Scientist: The target is a two-component system response regulator from Caenispirillum, possibly just one domain of it. What is the site like?

Colleague: It spans strands, helices and loops, with a largely hydrophobic surface bordered by charged side chains.

Scientist: Here is the target sequence: MNAQPLFLLVEDNRDDAELTREALKEADPRVTLEWARDGEECLEYLRGDKPEPDLILLDLNMPRMDGREALREIKGNEAWRHIPVVILTTSEAEADVMESYRHFANAYMVKPITIDDLIDIMTQLSTFWLNSFLRRPAAI

And the starting design, a 64-residue minibinder: MTEEEKRHEKIFKEVEKIYEKEIEEIRKKGESKKKIRIAKLWLGLSAQMDPDTLESYLEKLKKQ

A model of the two together, with the target as the first chain:
């Protein structure tokens, strides 16, 4: 288990990735954010020797690489399928359609328009889910 | 379906019922759609838990 909590953001837009990093730093400076620009970089990260993420934030609307393809690989691999994934969508309507389609519920978040909303959701992820349910500290 | 998957589904149905009731109460009170989206986010994250963790989560939800 990592001593520092780690989120992996899969996002092709550099400005959005930097806003997310800034929001997370404001919400919980203990959390490290790693950035993958597409699904293939995400899978390369997971195959590599870097620390396993405690949470993956996955944007499905990426032109080069279908994030859906990366999601299937993550959830189909016994080594990775335990990693929680939050899917980032662009609209409430898109989230509703995706929720109705899947037999297993996925976690969906509509990308916040404002920095304050982004900070709020990052705070909730880091303080409640990360500390209580997304990871368990080692007994050391 | 494996036995572990069957157990997960059984526990998750109980978690789902709790959240469906919470969402309906949010709608009845006329509260913001943001609260419903957050409830659905928590439900989706709970769906990704292993069965033992999910069972512990369910017990916490029942005590609220």
């Amino acid at each position: 288990m990592n001593a520092q909590p780690l989120f992996l953001l899969v996002e092709d837009n550099r400005d959005d990735a930097e806003l997310t990093r800034e929001a997370l730093k404001e919400a919980d400076p203990r959390v490290t954010l790693e950035w993958a620009r597409d699904g293939e970089e995400c899978l390369e990260y997971l195959r590599g020797d870097k620390p396993e993420p405690d949470l993956i934030l996955l944007d499905l609307n990426m032109p080069r690489m279908d994030g859906r393809e990366a999601l299937r690989e993550i959830k189909g691999n016994e080594a990775w399928r335990h990693i929680p994934v939050v899917i980032l969508t662009t609209s409430e309507a898109e989230a509703d359609v995706m929720e109705s389609y899947r037999h297993f519920a996925n976690a969906y978040m509509v990308k916040p328009i404002t920095i304050d909303d982004l900070i709020d959701i990052m705070t909730q992820l880091s303080t409640f889910w990360l500390n209580s349910f997304l990871r368990r500290p080692a007994a050391i | 379906m494996t036995e572990e998957e069957k157990r997960h589904e059984k526990i998750f149905k109980e978690v789902e019922k709790i959240y469906e009731k919470e969402i309906e109460e949010i709608r009845k009170k006329g509260e913001s759609k943001k609260k419903i989206r957050i409830a659905k986010l928590w439900l989706g994250l709970s769906a990704q838990m292993d069965p033992d963790t999910l069972e512990s989560y369910l017990e916490k939800l029942k005590k609220q």

How do they meet?

Colleague: Through the binder's second helix. L41 and L45 rest against target V86, and L45 also against A107. Binder Q48 lies on target P84 and hydrogen-bonds to K75 and the V85 backbone. Binder K34, R37 and K40 form salt bridges with target D117, E92 and D96/E99, respectively. All structures and outcomes here are computed, not measured.

Scientist: What does the variant K40R/L45I/Q48V do?

Colleague: It ranks far lower than the start, with no reliable pose. Valine cannot make Q48's side-chain hydrogen bonds, and β-branched residues suit helices less well, but no single mutation can be blamed.

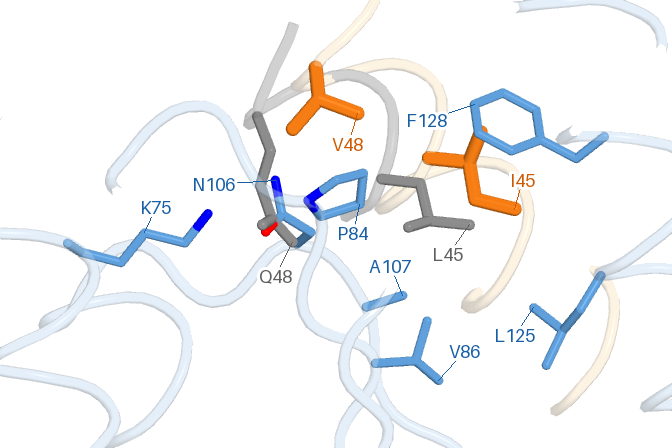
Q48V and L45I near target K75, P84, V86 and A107, with old side chains gray, new ones orange and target residues blue. Here and below, any dashes link polar atoms that lie close in one sampled model; the text counts only contacts that most of the models share.

Scientist: And W42F/L45A?

Colleague: This is a poorer predicted binder, and its placement is uncertain. W42 only grazes target Q124, so the likelier cost is shortening L45, which covers target V86 and A107.

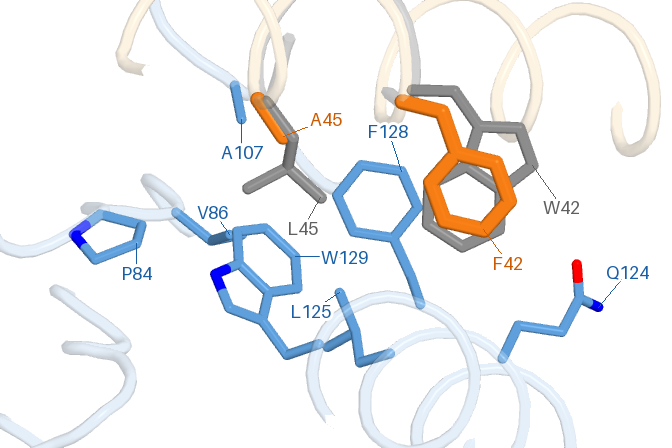
L45A and W42F near target V86, A107, Q124 and F128.

Scientist: What about K34I/S46D?

Colleague: It is predicted to weaken binding. Isoleucine still touches target D117 but cannot form lysine's salt bridge, a plausible cost. Position 46 stays clear of the target.

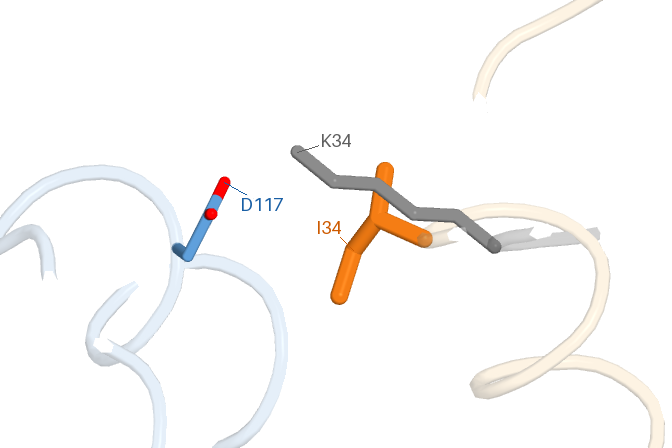
K34I beside target D117.

Scientist: How does K34Q/K40R/Q48R fare?

Colleague: It ranks much lower, without a dependable pose. Glutamine removes the charge facing target D117, and R48 would bring positive charge near target K75. Either might hurt.

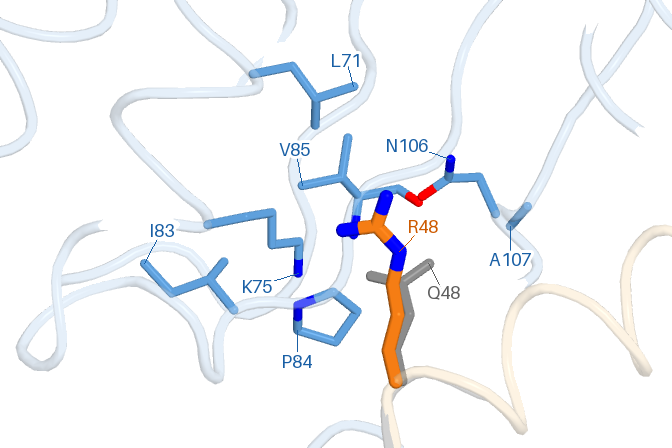
Q48R near target K75, P84 and V85, with the variant laid onto the earlier design's pose.

Scientist: And K33P/L41V?

Colleague: It ranks about level, so the start remains the incumbent, the best design so far. Residue 41 trades target V86 for M109, while 33 stays off the interface. Binder R37 gains a hydrogen bond to the target's Y108 backbone, and W42 reaches target L125, perhaps compensating.

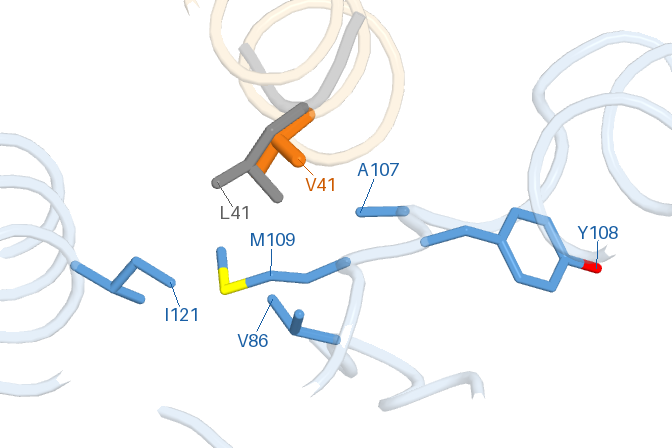
L41V near target V86 and M109.

Scientist: What happens with W42R/M49K?

Colleague: The pair is predicted to impair binding, and the pose becomes doubtful. Neither original residue has much target contact, so the contacts leave this unexplained.

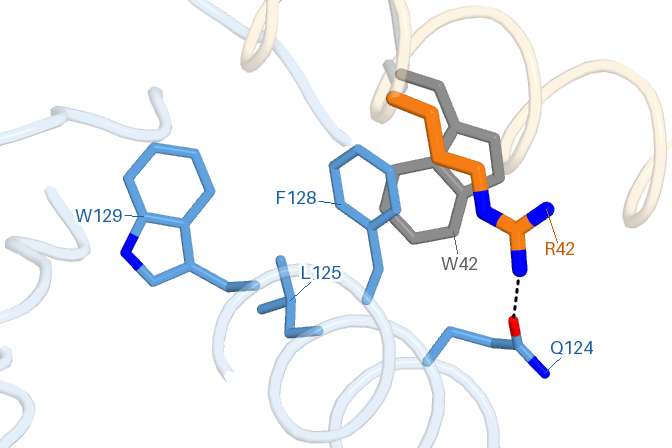
W42R near target Q124, L125, F128 and W129.

Scientist: And G44H/S46R?

Colleague: That is a far poorer predicted binder, with no settled pose. G44 sits just against target A105, N106 and A107, so histidine may not fit. S46 has no lasting contact to lose, though arginine could share the blame.

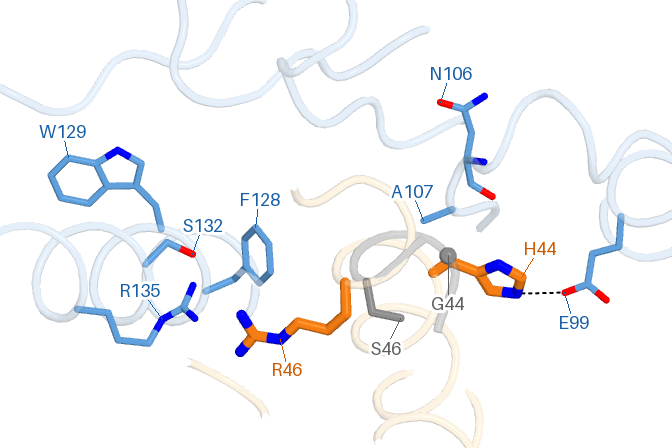
G44H and S46R near target N106, A107, F128 and W129.

Scientist: What about K40R/Q48E?

Colleague: It ranks lower. E48 keeps the contact with target P84 and the V85 backbone bond, and forms a salt bridge with K75. But R40 loses lysine's bridges to target D96 and E99, which may outweigh that.

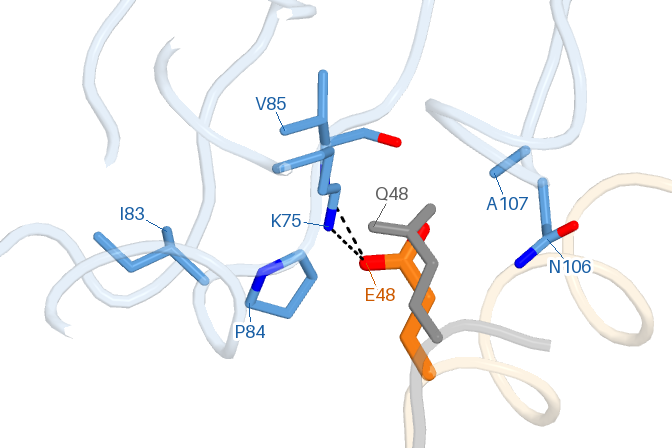
Q48E near target K75, P84 and V85.

Scientist: How about K33R/Q48F/M49I?

Colleague: Binding is predicted to weaken. F48 lies against target H82, I83, P84 and A105, I49 reaches F128, F133 and L134, and R33 skims E92. However, the hydrogen bonds at 48 vanish and binder L45 leaves target V86. The added packing apparently doesn't make up for those losses.

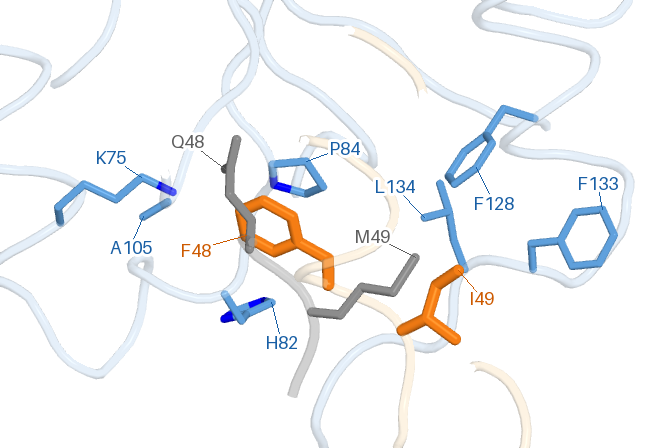
Q48F and M49I near target H82, P84, F128 and F133.

Scientist: And K34T/Q48Y/Y57H?

Colleague: It is a better predicted binder and becomes the incumbent. Y48 sets its ring against target H82, I83 and P84, keeps hydrogen bonds to K75 and the V85 backbone, and adds one to N106. Binder R37 and L41 gain target M109, though L45 leaves V86. T34 gives up the D117 bridge, and H57 loses a faint touch on target F128. Tyrosine's mix of ring and hydroxyl is the likeliest benefit, although it isn't tested alone.

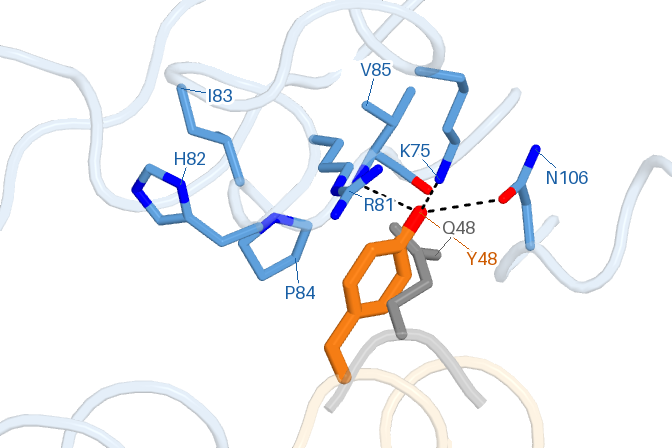
Q48Y among target K75, H82, I83, P84, V85 and N106.

Scientist: From that design, what does I38L/L45P do?

Colleague: It is predicted to impair binding severely, leaving no trustworthy pose. I38 normally contacts target Q124, and L45 covers A107 and F128. Proline probably disrupts the binding helix as well as removing leucine's packing.

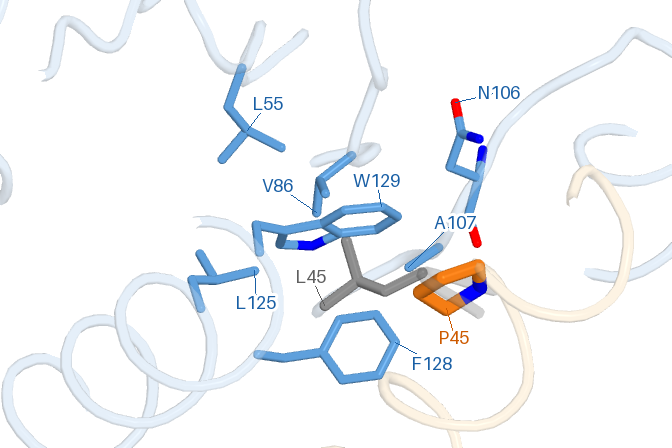
L45P near target V86, A107 and F128.

Scientist: And M49V/K60R?

Colleague: It ranks far below the incumbent. V49 still meets target F128, R60 loses a marginal contact with N131, and binder R37 and L41 come off target M109. These modest changes don't fully explain so large a drop.

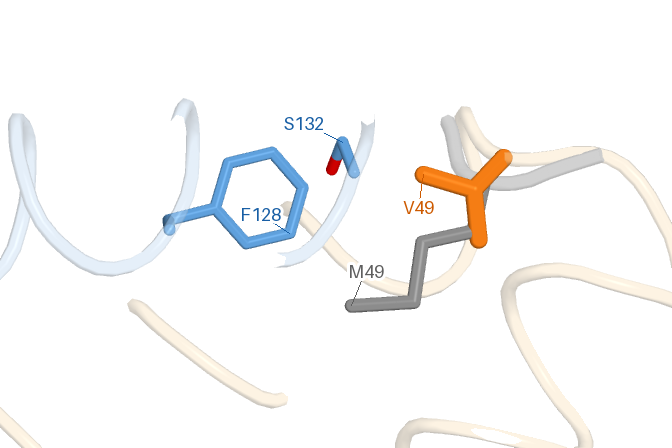
M49V near target F128 and S132.

Scientist: What about R37M/W42K?

Colleague: This variant is predicted to strengthen binding and is carried forward. M37 gives up the salt bridge to target E92, keeps M109 and V110, and adds I121. K42 retains F128 but loses tryptophan's contacts with Q124 and T127. The pose shifts: binder T34, L45 and H57 gain target I121, W129 and F128, respectively, while L41 leaves M109 and Y48 loses its N106 bond. Methionine plausibly suits that hydrophobic patch, but either mutation could drive the gain.

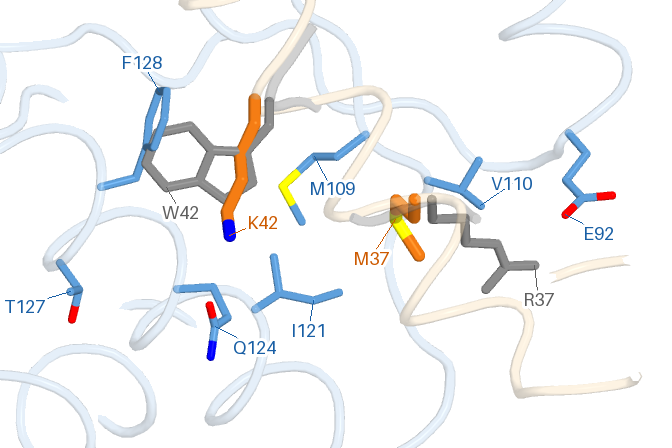
R37M and W42K near target E92, M109, V110, I121 and F128.

Scientist: Then M37L/A47E?

Colleague: It is a poorer predicted binder. L37 holds only target V110, losing M109 and I121, perhaps for lack of methionine's reach. E47 swaps alanine's contact with target N106 for a salt bridge to R102, which doesn't rescue the variant.

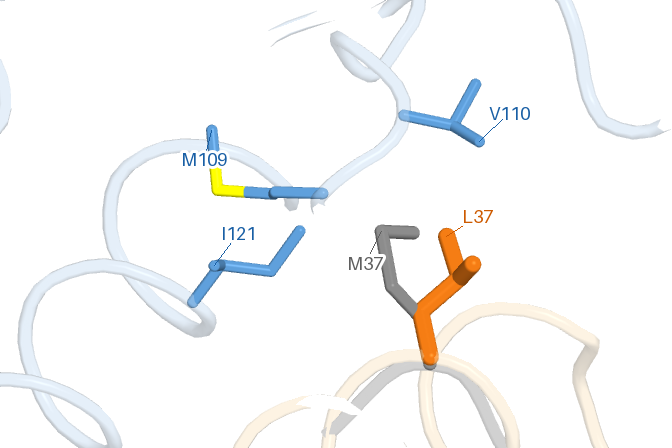
M37L near target M109, V110 and I121.

Scientist: And K40H/L45D?

Colleague: It ranks much lower, and the pose moves. D45 keeps target F128 and bonds to S132 and R135, but abandons A107 and W129. H40 goes from brushing target E99 to lying on A107. Binder M37 slides from V110 and I121 to V86 and A107, and L41 loses L125. A charge at 45 probably suits this hydrophobic surface badly.

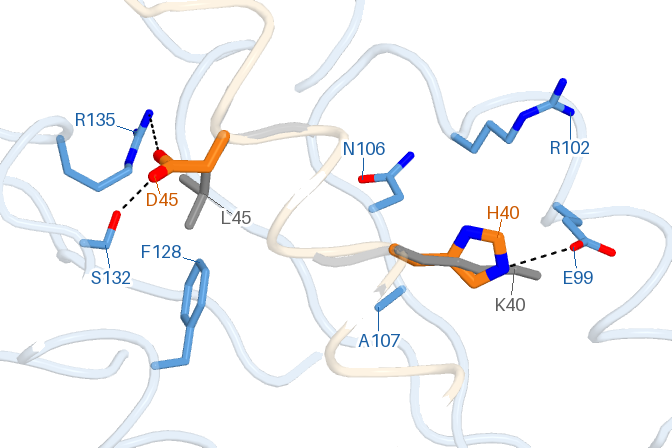
L45D and K40H near target A107, F128, S132 and R135, with the old binder laid onto the new pose.

Scientist: How does T34K/S56Y do?

Colleague: It is predicted to improve binding and takes over as incumbent. The restored lysine keeps threonine's contact with target I121 and forms salt bridges with D117 and D120. Position 56 stays off the target, so K34 is the probable source.

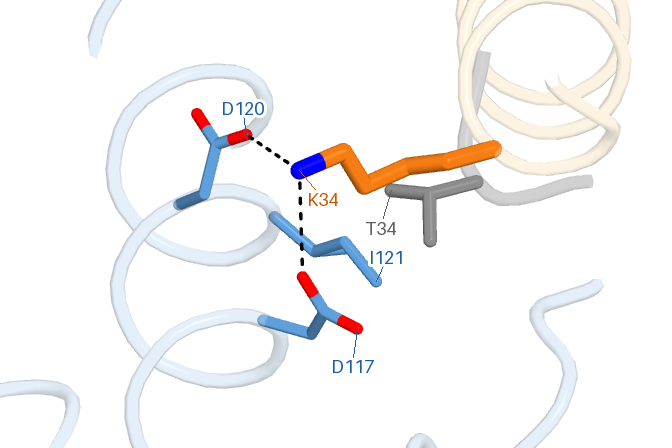
T34K beside target D117, D120 and I121.

Scientist: And S46K/Y48M?

Colleague: It is a much poorer predicted binder. M48 touches target P84 and N106 but loses tyrosine's hydrogen bonds and its contacts with I83 and W129, likely the main cost. K46 loses a light touch on target F128. Binder L41 trades V86 for I121, K42 leaves F128, and L45 leaves W129.

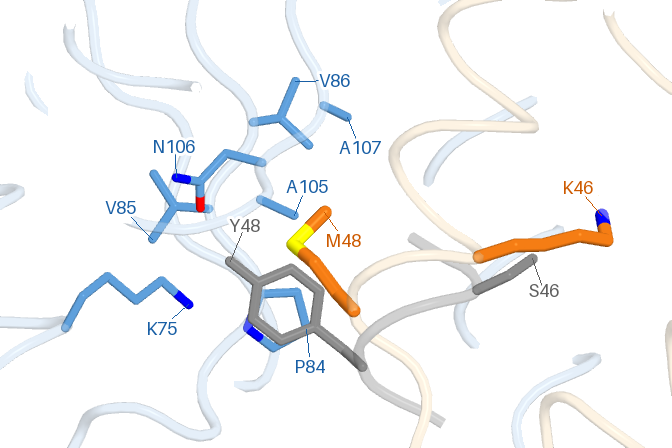
Y48M and S46K near target K75, P84, V85 and N106.

Scientist: Which design is best overall?

Colleague: The one reached with T34K/S56Y: MTEEEKRHEKIFKEVEKIYEKEIEEIRKKGESKKKIMIAKLKLGLSAYMDPDTLEYHLEKLKKQ

It differs from the start by R37M/W42K/Q48Y/S56Y/Y57H and ranks far higher, with a confidently predicted interface.

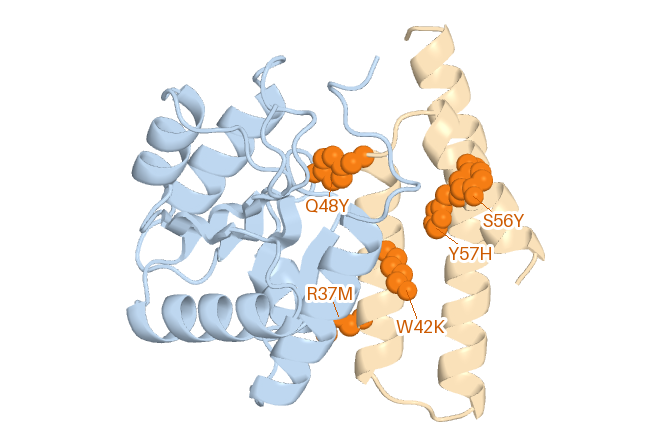
The final complex, with the target pale blue, the binder pale orange and side chains that differ from the start as orange spheres.

Scientist: So what does this target want from a binder?

Colleague: The predictions favor a helix with a hydrophobic face and polar anchors at its ends. At one end, lysine at 34 pairs with target D117 and D120. At the other, tyrosine at 48 combines ring packing around target P84 with hydrogen bonds to K75 and the V85 backbone.

Between them, flexible M37 spans target M109, V110 and I121, I38 meets Q124, L41 covers V86 and L125, and L45 covers A107, F128 and W129. Binder K42, M49 and H57 also gather around target F128.

The predictions disfavor variants that replace leucine at 45, especially with proline or a charge, add bulk at 44, or put a purely hydrophobic residue at 48. A new salt bridge is no guarantee when other contacts are lost. Since the mutations come in groups, each of these preferences is an inference.